# Reading an antibody's grip on translation initiation factor IF-1

Which surface does this antibody cover? It lies across one face of a small, strand-rich bacterial protein, where oily side chains sit among charged ones and a loop closes one edge. The target is translation initiation factor IF-1, which helps bacterial ribosomes begin protein synthesis. The binder is an antibody Fv, a heavy and a light variable domain. Every structure and binding effect described here is a computed prediction, not a measurement.

Target sequence: MKNNVTTIEGEVIENLPNTLFKIHLDESEKIIIGYLSGKMRKHYIKILPGDRVKVEMTPYDLDRGRIVYRKSS

Starting binder sequence: VH: QVQLVQSGAEVKKPGASVKLSCKASGYTFTDYYTHWVRQAPGQSLEWLGWINPEYDVTQYSQKFQDRVTITRDTSARTSYMELSSLRSGDTAVYFCARKKSRSSGTPLEYWGKGTLVTVSS VL: DIQMTQSPDSLAVSLGERATINCKSSQSLFYSLVQKNLLAWYQQKPGQPPKVLIYWASTRASGVPDRFSASGSGTDFTLTISSLQAADVAVYYCHQSYSSRETFGQGTKVEIK

In silico complex, binder last:
Amino acid sequence: MKNNVTTIEGEVIENLPNTLFKIHLDESEKIIIGYLSGKMRKHYIKILPGDRVKVEMTPYDLDRGRIVYRKSS
Amino acid sequence: QVQLVQSGAEVKKPGASVKLSCKASGYTFTDYYTHWVRQAPGQSLEWLGWINPEYDVTQYSQKFQDRVTITRDTSARTSYMELSSLRSGDTAVYFCARKKSRSSGTPLEYWGKGTLVTVSS
Amino acid sequence: DIQMTQSPDSLAVSLGERATINCKSSQSLFYSLVQKNLLAWYQQKPGQPPKVLIYWASTRASGVPDRFSASGSGTDFTLTISSLQAADVAVYYCHQSYSSRETFGQGTKVEIK
Repeated sequence: MKNNVTTIEGEVIENLPNTLFKIHLDESEKIIIGYLSGKMRKHYIKILPGDRVKVEMTPYDLDRGRIVYRKSS
Repeated sequence: QVQLVQSGAEVKKPGASVKLSCKASGYTFTDYYTHWVRQAPGQSLEWLGWINPEYDVTQYSQKFQDRVTITRDTSARTSYMELSSLRSGDTAVYFCARKKSRSSGTPLEYWGKGTLVTVSS
Repeated sequence: DIQMTQSPDSLAVSLGERATINCKSSQSLFYSLVQKNLLAWYQQKPGQPPKVLIYWASTRASGVPDRFSASGSGTDFTLTISSLQAADVAVYYCHQSYSSRETFGQGTKVEIK
């Protein structure tokens, strides 16, 4: 089984209900829905608009990604 | 079978608003974005925006962002597009459409028949 | 914001001859995540919604005759109809989905000469 996960950088634009985030990706200018990784949830990481994030994405879903890193704004 | 059923034709005066509907069937409504595209008589296709009905997230064309609002009612499996401050140049057929797959990188494969909006004094 | 410019605006071609339509984008449409150019071609006949012909710049949609082909990458794309038939009289649009703000080209009208 090959793992097709790519890490893409972006900016958090808006917090959404249920701990989701509207993210603007750097490369494509796409707007996606981000969700926290289990590790970030476990460590109570807070995400705010303007934060820089790294998002794990697959080629199978261009519209959702898993947030694995946050750099505070 | 995927179907997008659009509301009937509208006649409006300049300055009014119009709200059009697009009812989905044959697929899980919340799994796919609904796009709105218009075409004035004899003119090019113009993309207006999309909605992610699962999370109520939208994106709009830069040209229309001040006047267009796209919403949805998930229980009714229906998307709505509202255009405000109508002018004669808004006379067009308004389509709703859905992508081939859940990936936004695929083309707009399924289209409604379109709704004619006529704006005249 | 990505501008899509087609050329020519209209094209008259004899039956059985080749029709060539160009589309240029204001920025690259190659998305590294999927390794594809997120560019599609549509055919539209009067009174009908558009029909997909090509996506990912060169992939022919199901049921589309093989006389339709397309190529290109980055910012320059081409749709070719190898032997024009009467049924191919239509307006053709390119469309980018690279950005969340999607855009269409202005269209190219293909007629029989």

Numbering runs sequentially along each chain. H: marks the heavy chain and L: the light chain; residues without a prefix belong to the target.

In the starting model, the heavy chain covers L16, L20, K22, I31 and I33, while the light chain covers S28, K30, M57, T58, P59 and L62. H:S104 and H:Y33 meet D63 near the seam between them.

## The light-chain edge and the heavy-chain tip

Start at the edge. L:Y31, in CDR-L1, rests against S28, K30 and L62. A colleague thinks the change L:Y31→L makes the antibody bind more poorly than the parent sequence. Is that so? No, the variant is predicted to bind better, and it becomes the new parent. The leucine keeps only the contact with L62. Fewer contacts, yet a better prediction: perhaps an oily side chain simply suits oily L62.

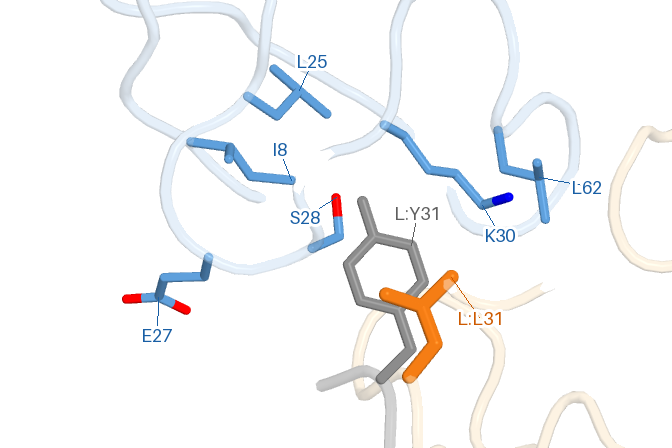
L:Y31→L, with the old side chain in gray, the new one in orange and target residues including S28, K30 and L62 in blue. Each close-up shows one of several predicted models, with close polar atoms joined by dashes; the description keeps to bonds found in a majority of the models.

Now the tip of CDR-H3. H:S104 hydrogen-bonds to K30 and D63, and its backbone bonds to D63 as well. True or false: H:S104→R strengthens binding? False; the prediction is far weaker binding, and the parent stays. The model gives no trustworthy placement for the variant, so there are no new contacts to read. The likely difficulty is size, since arginine is much longer than serine.

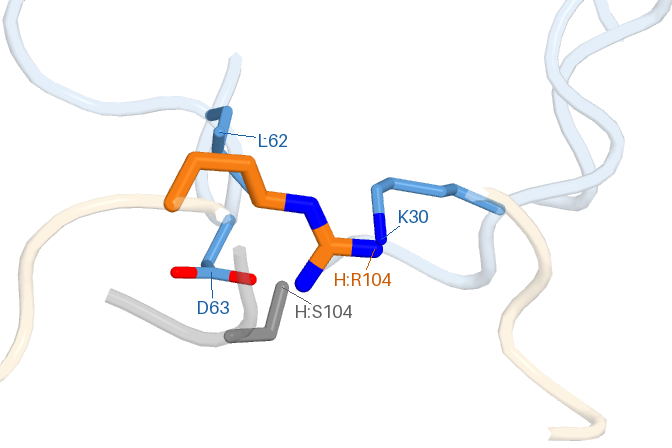
H:S104→R laid onto the earlier design's pose, near K30, L62 and D63.

Next door, H:G105 only grazes L62. Does H:G105→Y damage the interface? Probably not: predicted binding is about the same, and the parent is kept. The tyrosine does lie against L62, and H:Y33 gains a hydrogen bond to D63. L:S100 gains a backbone-to-backbone bond with E29, while L:Y98 loses its backbone bond to K30. Gains and losses may roughly cancel.

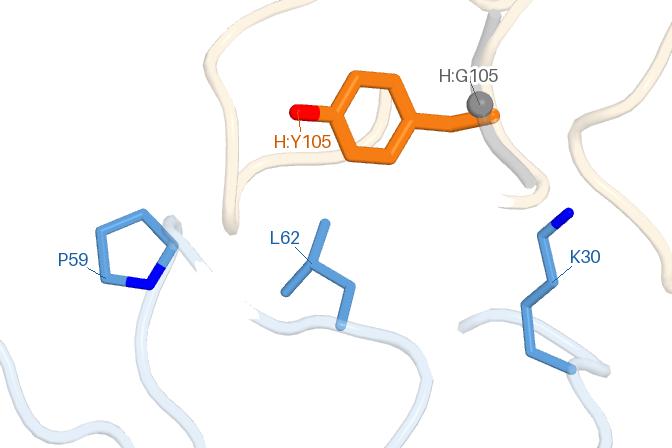
H:G105→Y beside K30, P59 and L62.

## CDR-H2 and the first light-chain loop

This round makes two changes together: H:T58→D in CDR-H2 and L:S32→K in CDR-L1. The threonine lightly touches K22; the serine has no lasting target contact. Should we expect poorer binding than the parent's? No, the pair is predicted to bind far better, and both changes are carried forward. The aspartate still only brushes K22, the lysine comes lightly near E27, and H:Y33 gains a hydrogen bond to D63. Each new charge sits near an opposite one, which may help, but the round cannot say which change matters more.

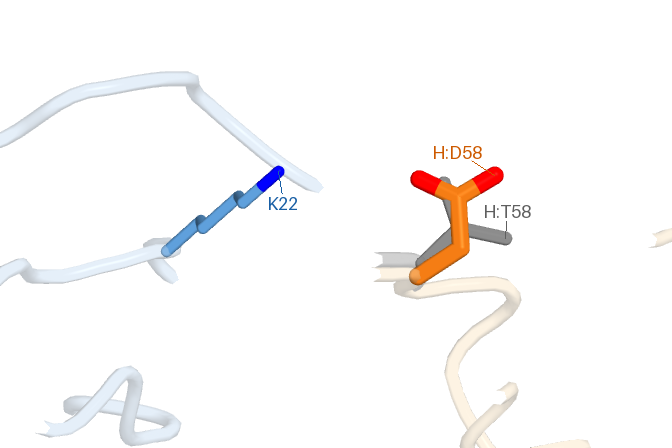
H:T58→D, one of the round's two changes, near K22.

Back to L:L31, which rests on L62. True or false: trimming it, L:L31→V, improves binding? False; binding is predicted to weaken, and leucine stays. The valine makes only slight contact with L62, as might be expected of a smaller side chain. L:Y98 also loses its backbone bond to K30 while L:S100 gains one with the backbone of E29. We met that same exchange with H:G105→Y, where the prediction hardly moved, so it is a doubtful explanation by itself.

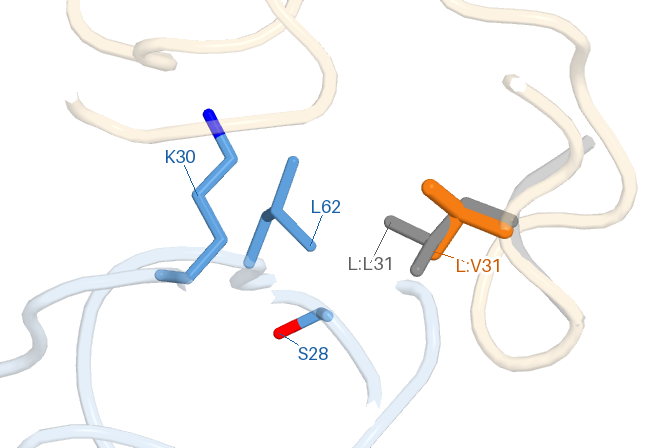
L:L31→V, near S28, K30 and L62.

Two more changes arrive together: H:S103→V and L:L33→Y. The serine lightly touches L62 and D63; the leucine nestles among M57, T58, P59 and L62. Does the pair harm the interface? Yes, binding is predicted to suffer greatly, and neither is kept. The new L:Y33 reaches I8, M57, T58 and L62 but leaves P59, while H:V103 just skims P59 and L62. H:Y55 gains a hydrogen bond to R64, but H:S104 loses both its bonds to D63 and L:V34 loses its contact with L62. Tyrosine's bulk may disturb the oily pocket, though the two effects cannot be separated.

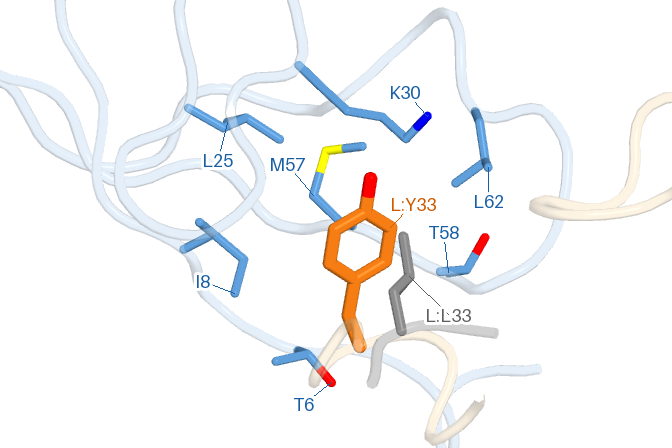
L:L33→Y, one of two changes made together, among I8, M57, T58, L62 and neighboring residues.

What of H:V57→I in CDR-H2, paired with H:T106→Y in CDR-H3? The valine lies on L16 and K22; the threonine has no steady target contact. Your colleague expects poorer binding. Is that right? Yes, the pair is predicted to bind far worse, and the parent remains. The isoleucine sits on L16 and I33 instead, and the tyrosine still finds no steady partner. Nothing in these contacts accounts for so large a drop, and the blame cannot be divided.

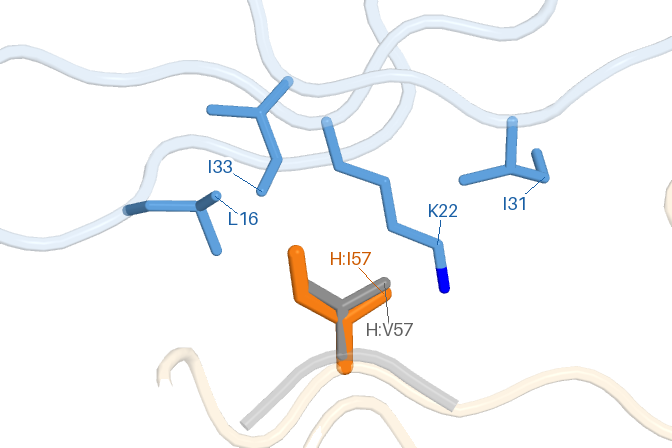
H:V57→I, one of two changes made together, near L16, K22, I31 and I33.

## The D63 corner and its neighbors

H:Y33, in CDR-H1, lies against D63 and hydrogen-bonds to it. True or false: H:Y33→N strengthens binding? False; predicted binding is essentially unchanged, and the parent stands. The asparagine only lightly touches D63, and H:S104 loses both its bonds there. Yet H:R102 now reaches D61 and bonds to D63 through its backbone, while H:Y55 settles on R64. These substitute contacts may make up the difference.

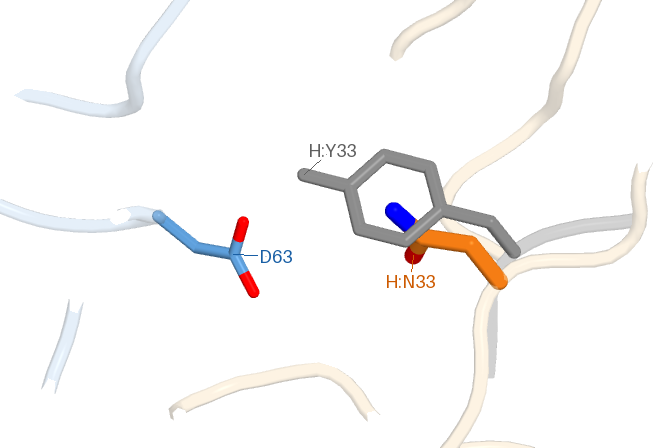
H:Y33→N, facing D63.

Consider L:L33→M together with L:Y98→T in CDR-L3. The leucine fills the space beside M57, T58, P59 and L62; the tyrosine covers S28, and its backbone bonds to K30. Is the interface damaged? Very likely: predicted binding falls far, and both originals stay. The methionine turns to I8, L25 and M57, giving up T58, P59 and L62, while the threonine is left with faint contact at S28 and K30. A smaller side chain covering less of S28 is one plausible cost, but the shares remain unknown.

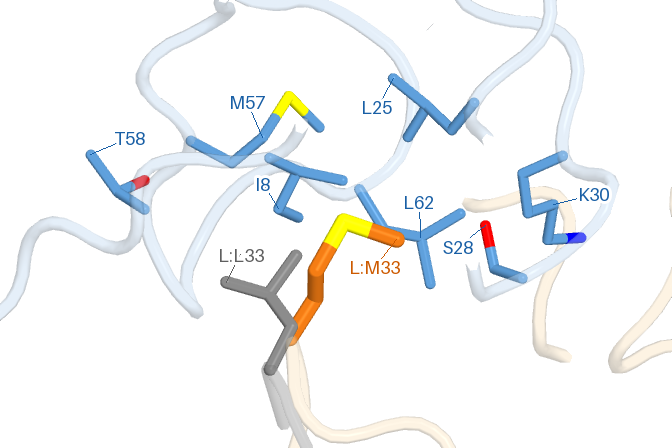
L:L33→M, one of two changes made together, near I8, L25, M57, T58, L62 and neighboring residues.

H:S103 reappears, now alone, in light contact with L62 and D63. Would H:S103→Y bind more poorly than the parent? Yes, poorer binding is predicted, so serine remains. The tyrosine finds no steady target contact. H:S104 loses its bonds to D63, though H:Y55 settles on R64, and H:R102 reaches D61 and bonds, backbone to backbone, with L62. Tyrosine may be too bulky here.

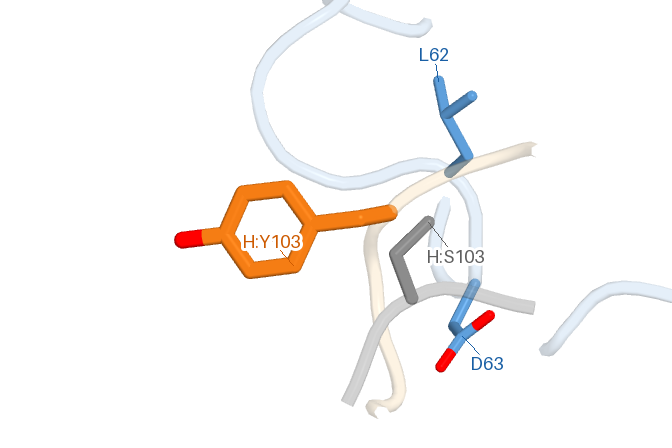
H:S103→Y, near L62 and D63.

Another pair: L:L31→N and L:Y98→G. The leucine rests on L62; the tyrosine covers S28 and bonds to K30 through its backbone. True or false: together they improve binding? False; binding is predicted to become far weaker, and neither is adopted. Both new residues make only faint contacts, the asparagine with S28, K30 and L62, the glycine with S28 and K30. Lost oily and aromatic surface is a reasonable suspect, but the pair does not reveal which loss costs more.

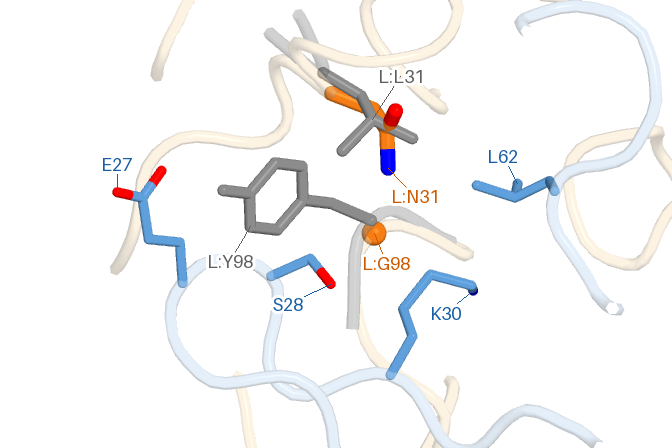
L:L31→N and L:Y98→G, near E27, S28, K30 and L62.

## CDR-L3, the strands and the surrounding loops

L:S100 sits against K30 and I31, and its side chain hydrogen-bonds to the backbone of I31. Does L:S100→L injure this arrangement? Yes, the predicted loss is large, and serine is retained. No reliable placement emerges for the variant, so its contacts stay unknown. Leucine is bulkier than serine and cannot make the hydrogen bond, either of which could hurt.

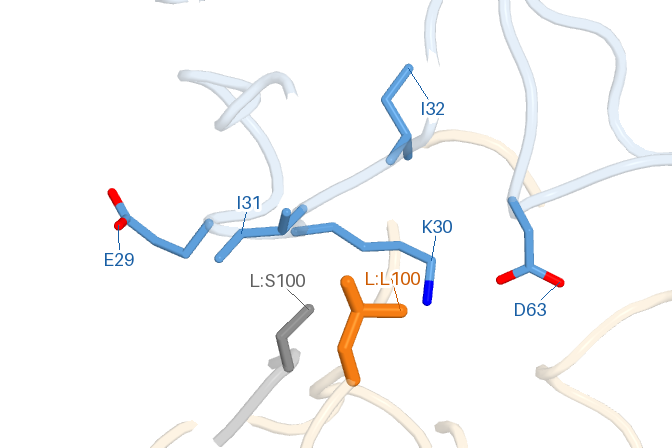
L:S100→L, near E29, K30, I31, I32 and D63.

Across in CDR-H2, H:Q59 merely grazes I31. Is someone right to expect weaker binding from H:Q59→W? No, stronger binding is predicted, and tryptophan joins the parent sequence. It lies over K22 and I31, and H:D58 now forms a salt bridge with K22. A large aromatic side chain probably covers this mixed oily and charged patch better than glutamine does.

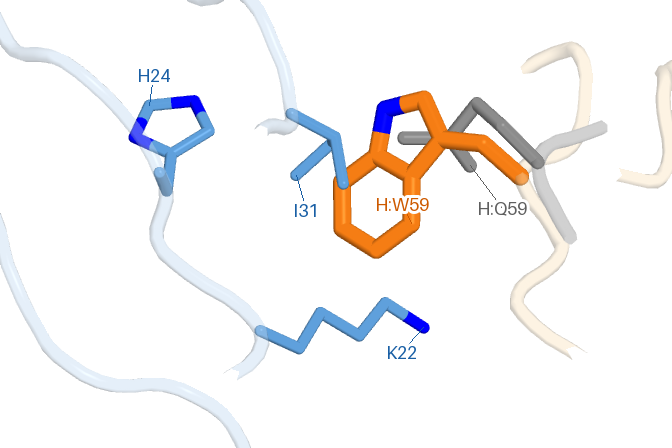
H:Q59→W, near K22, H24 and I31.

With that new parent, H:S104→R comes round again. The serine bonds to D63 through both side chain and backbone. True or false: arginine now strengthens binding? False; binding is again predicted to be far weaker, and serine stays. This time the model shows contacts: a salt bridge with D63 and a side-chain hydrogen bond to the backbone of I31. L:S97 loses its backbone bond to K30. An attractive charge pair does not rescue the prediction, perhaps because the long side chain crowds the seam.

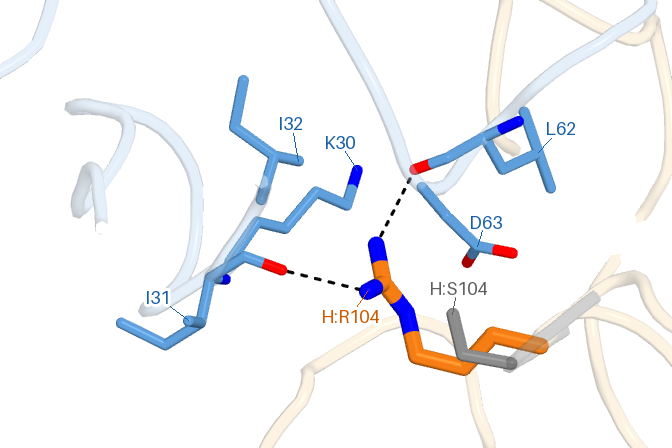
H:S104→R in the later parent, near K30, I31, I32, L62 and D63.

L:L38, at the far end of CDR-L1, just brushes K30. Does L:L38→Y harm the interface? Yes, binding is predicted to weaken, and leucine is kept. The tyrosine makes slight contact with L62 instead. H:S104 gains a hydrogen bond to K30 and L:L33 reaches T6, but L:Y98 loses its backbone bond to K30. The mixed contacts do not settle the cause.

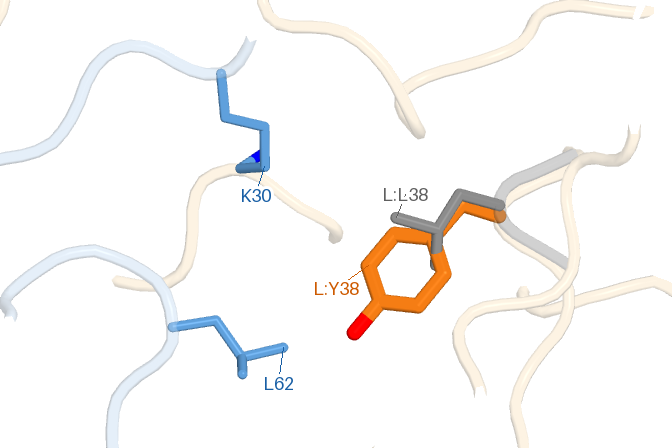
L:L38→Y, near K30 and L62.

H:G105 also returns, still only skimming L62. Is H:G105→L a poorer binder than the parent? Yes, by prediction, and glycine remains. The leucine actually gains contact with K30 and L62. L:S100 gains a backbone-to-backbone bond with E29, and L:Y98 loses its backbone bond to K30. Added contact does not pay here, and the contacts alone do not say why.

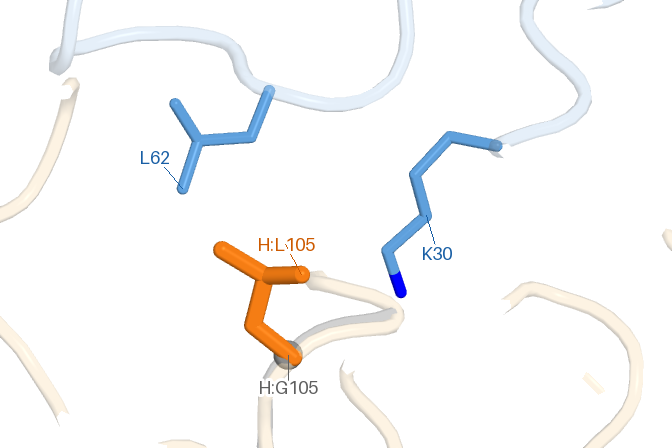
H:G105→L, near K30 and L62.

Finally, L:S100 again, against K30 and I31 with its side chain bonded to the backbone of I31. True or false: L:S100→Y strengthens binding? False; far weaker binding is predicted, and serine stays. Once more there is no dependable placement to inspect. Tyrosine, like leucine, is much larger than serine, so tight space is the simplest inference.

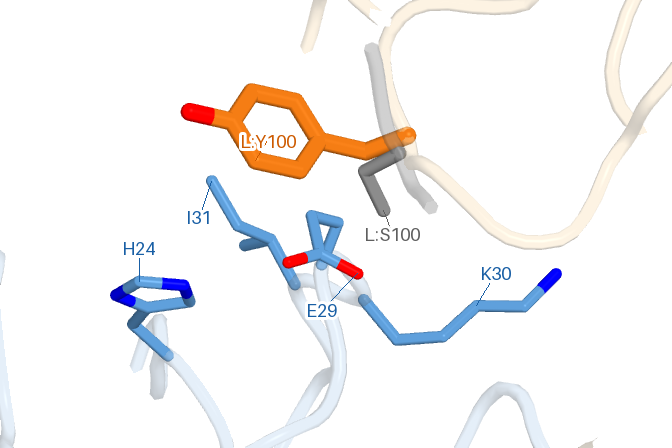
L:S100→Y, near H24, E29, K30 and I31.

The best design is therefore the parent carrying L:Y31→L, H:T58→D, L:S32→K and H:Q59→W. It is predicted to bind far better than the starting antibody.

Final binder sequence: VH: QVQLVQSGAEVKKPGASVKLSCKASGYTFTDYYTHWVRQAPGQSLEWLGWINPEYDVDWYSQKFQDRVTITRDTSARTSYMELSSLRSGDTAVYFCARKKSRSSGTPLEYWGKGTLVTVSS VL: DIQMTQSPDSLAVSLGERATINCKSSQSLFLKLVQKNLLAWYQQKPGQPPKVLIYWASTRASGVPDRFSASGSGTDFTLTISSLQAADVAVYYCHQSYSSRETFGQGTKVEIK

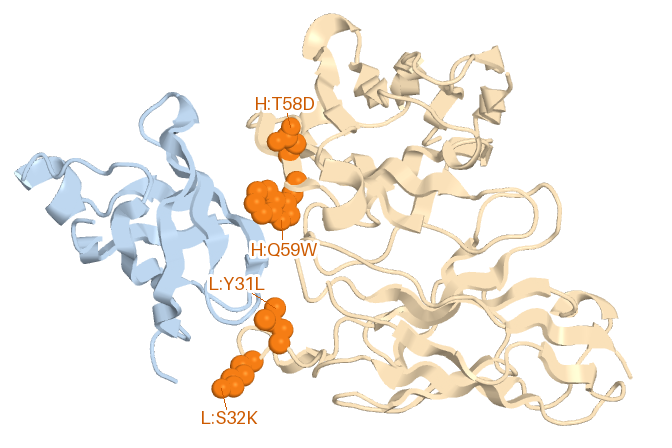
The whole final complex, with the target in pale blue, the binder in pale orange and the side chains that differ from the start as orange spheres.

## What this surface asks of a binder

What do the predictions favor? Over the strands, they favor an aromatic at H:59, where tryptophan covers K22 and I31. An acid at H:58 can pair with K22, and a lysine at L:32 sits near E27, but those two arrived together, so their credit is shared. H:V57 covers L16, K22 and I33 in the final model; isoleucine there was tried only alongside another change, so the case for valine is suggestive.

Along the loop, a leucine at L:31 does better than tyrosine or valine against L62. L:L33 fills an oily site formed by M57, T58, P59 and L62. Tyrosine and methionine there, and threonine or glycine at L:98, all appear in poor pairs, so keeping L:L33 and L:Y98 is prudent, not proven.

Where the chains meet, small residues are favored. Serine at H:104 bonds to D63, and arginine fares far worse in both parents, even with a salt bridge. Serine at L:100 serves K30 and I31, and both larger replacements fare far worse. Serine at H:103 is preferred to tyrosine, and nothing larger than glycine improves H:105. H:Y33 looks more forgiving, since asparagine costs little.

So what should be avoided? Chiefly bulk at the tight serine positions, and the belief that more contacts must mean better binding. Whether any of these antibodies truly binds IF-1 remains unknown.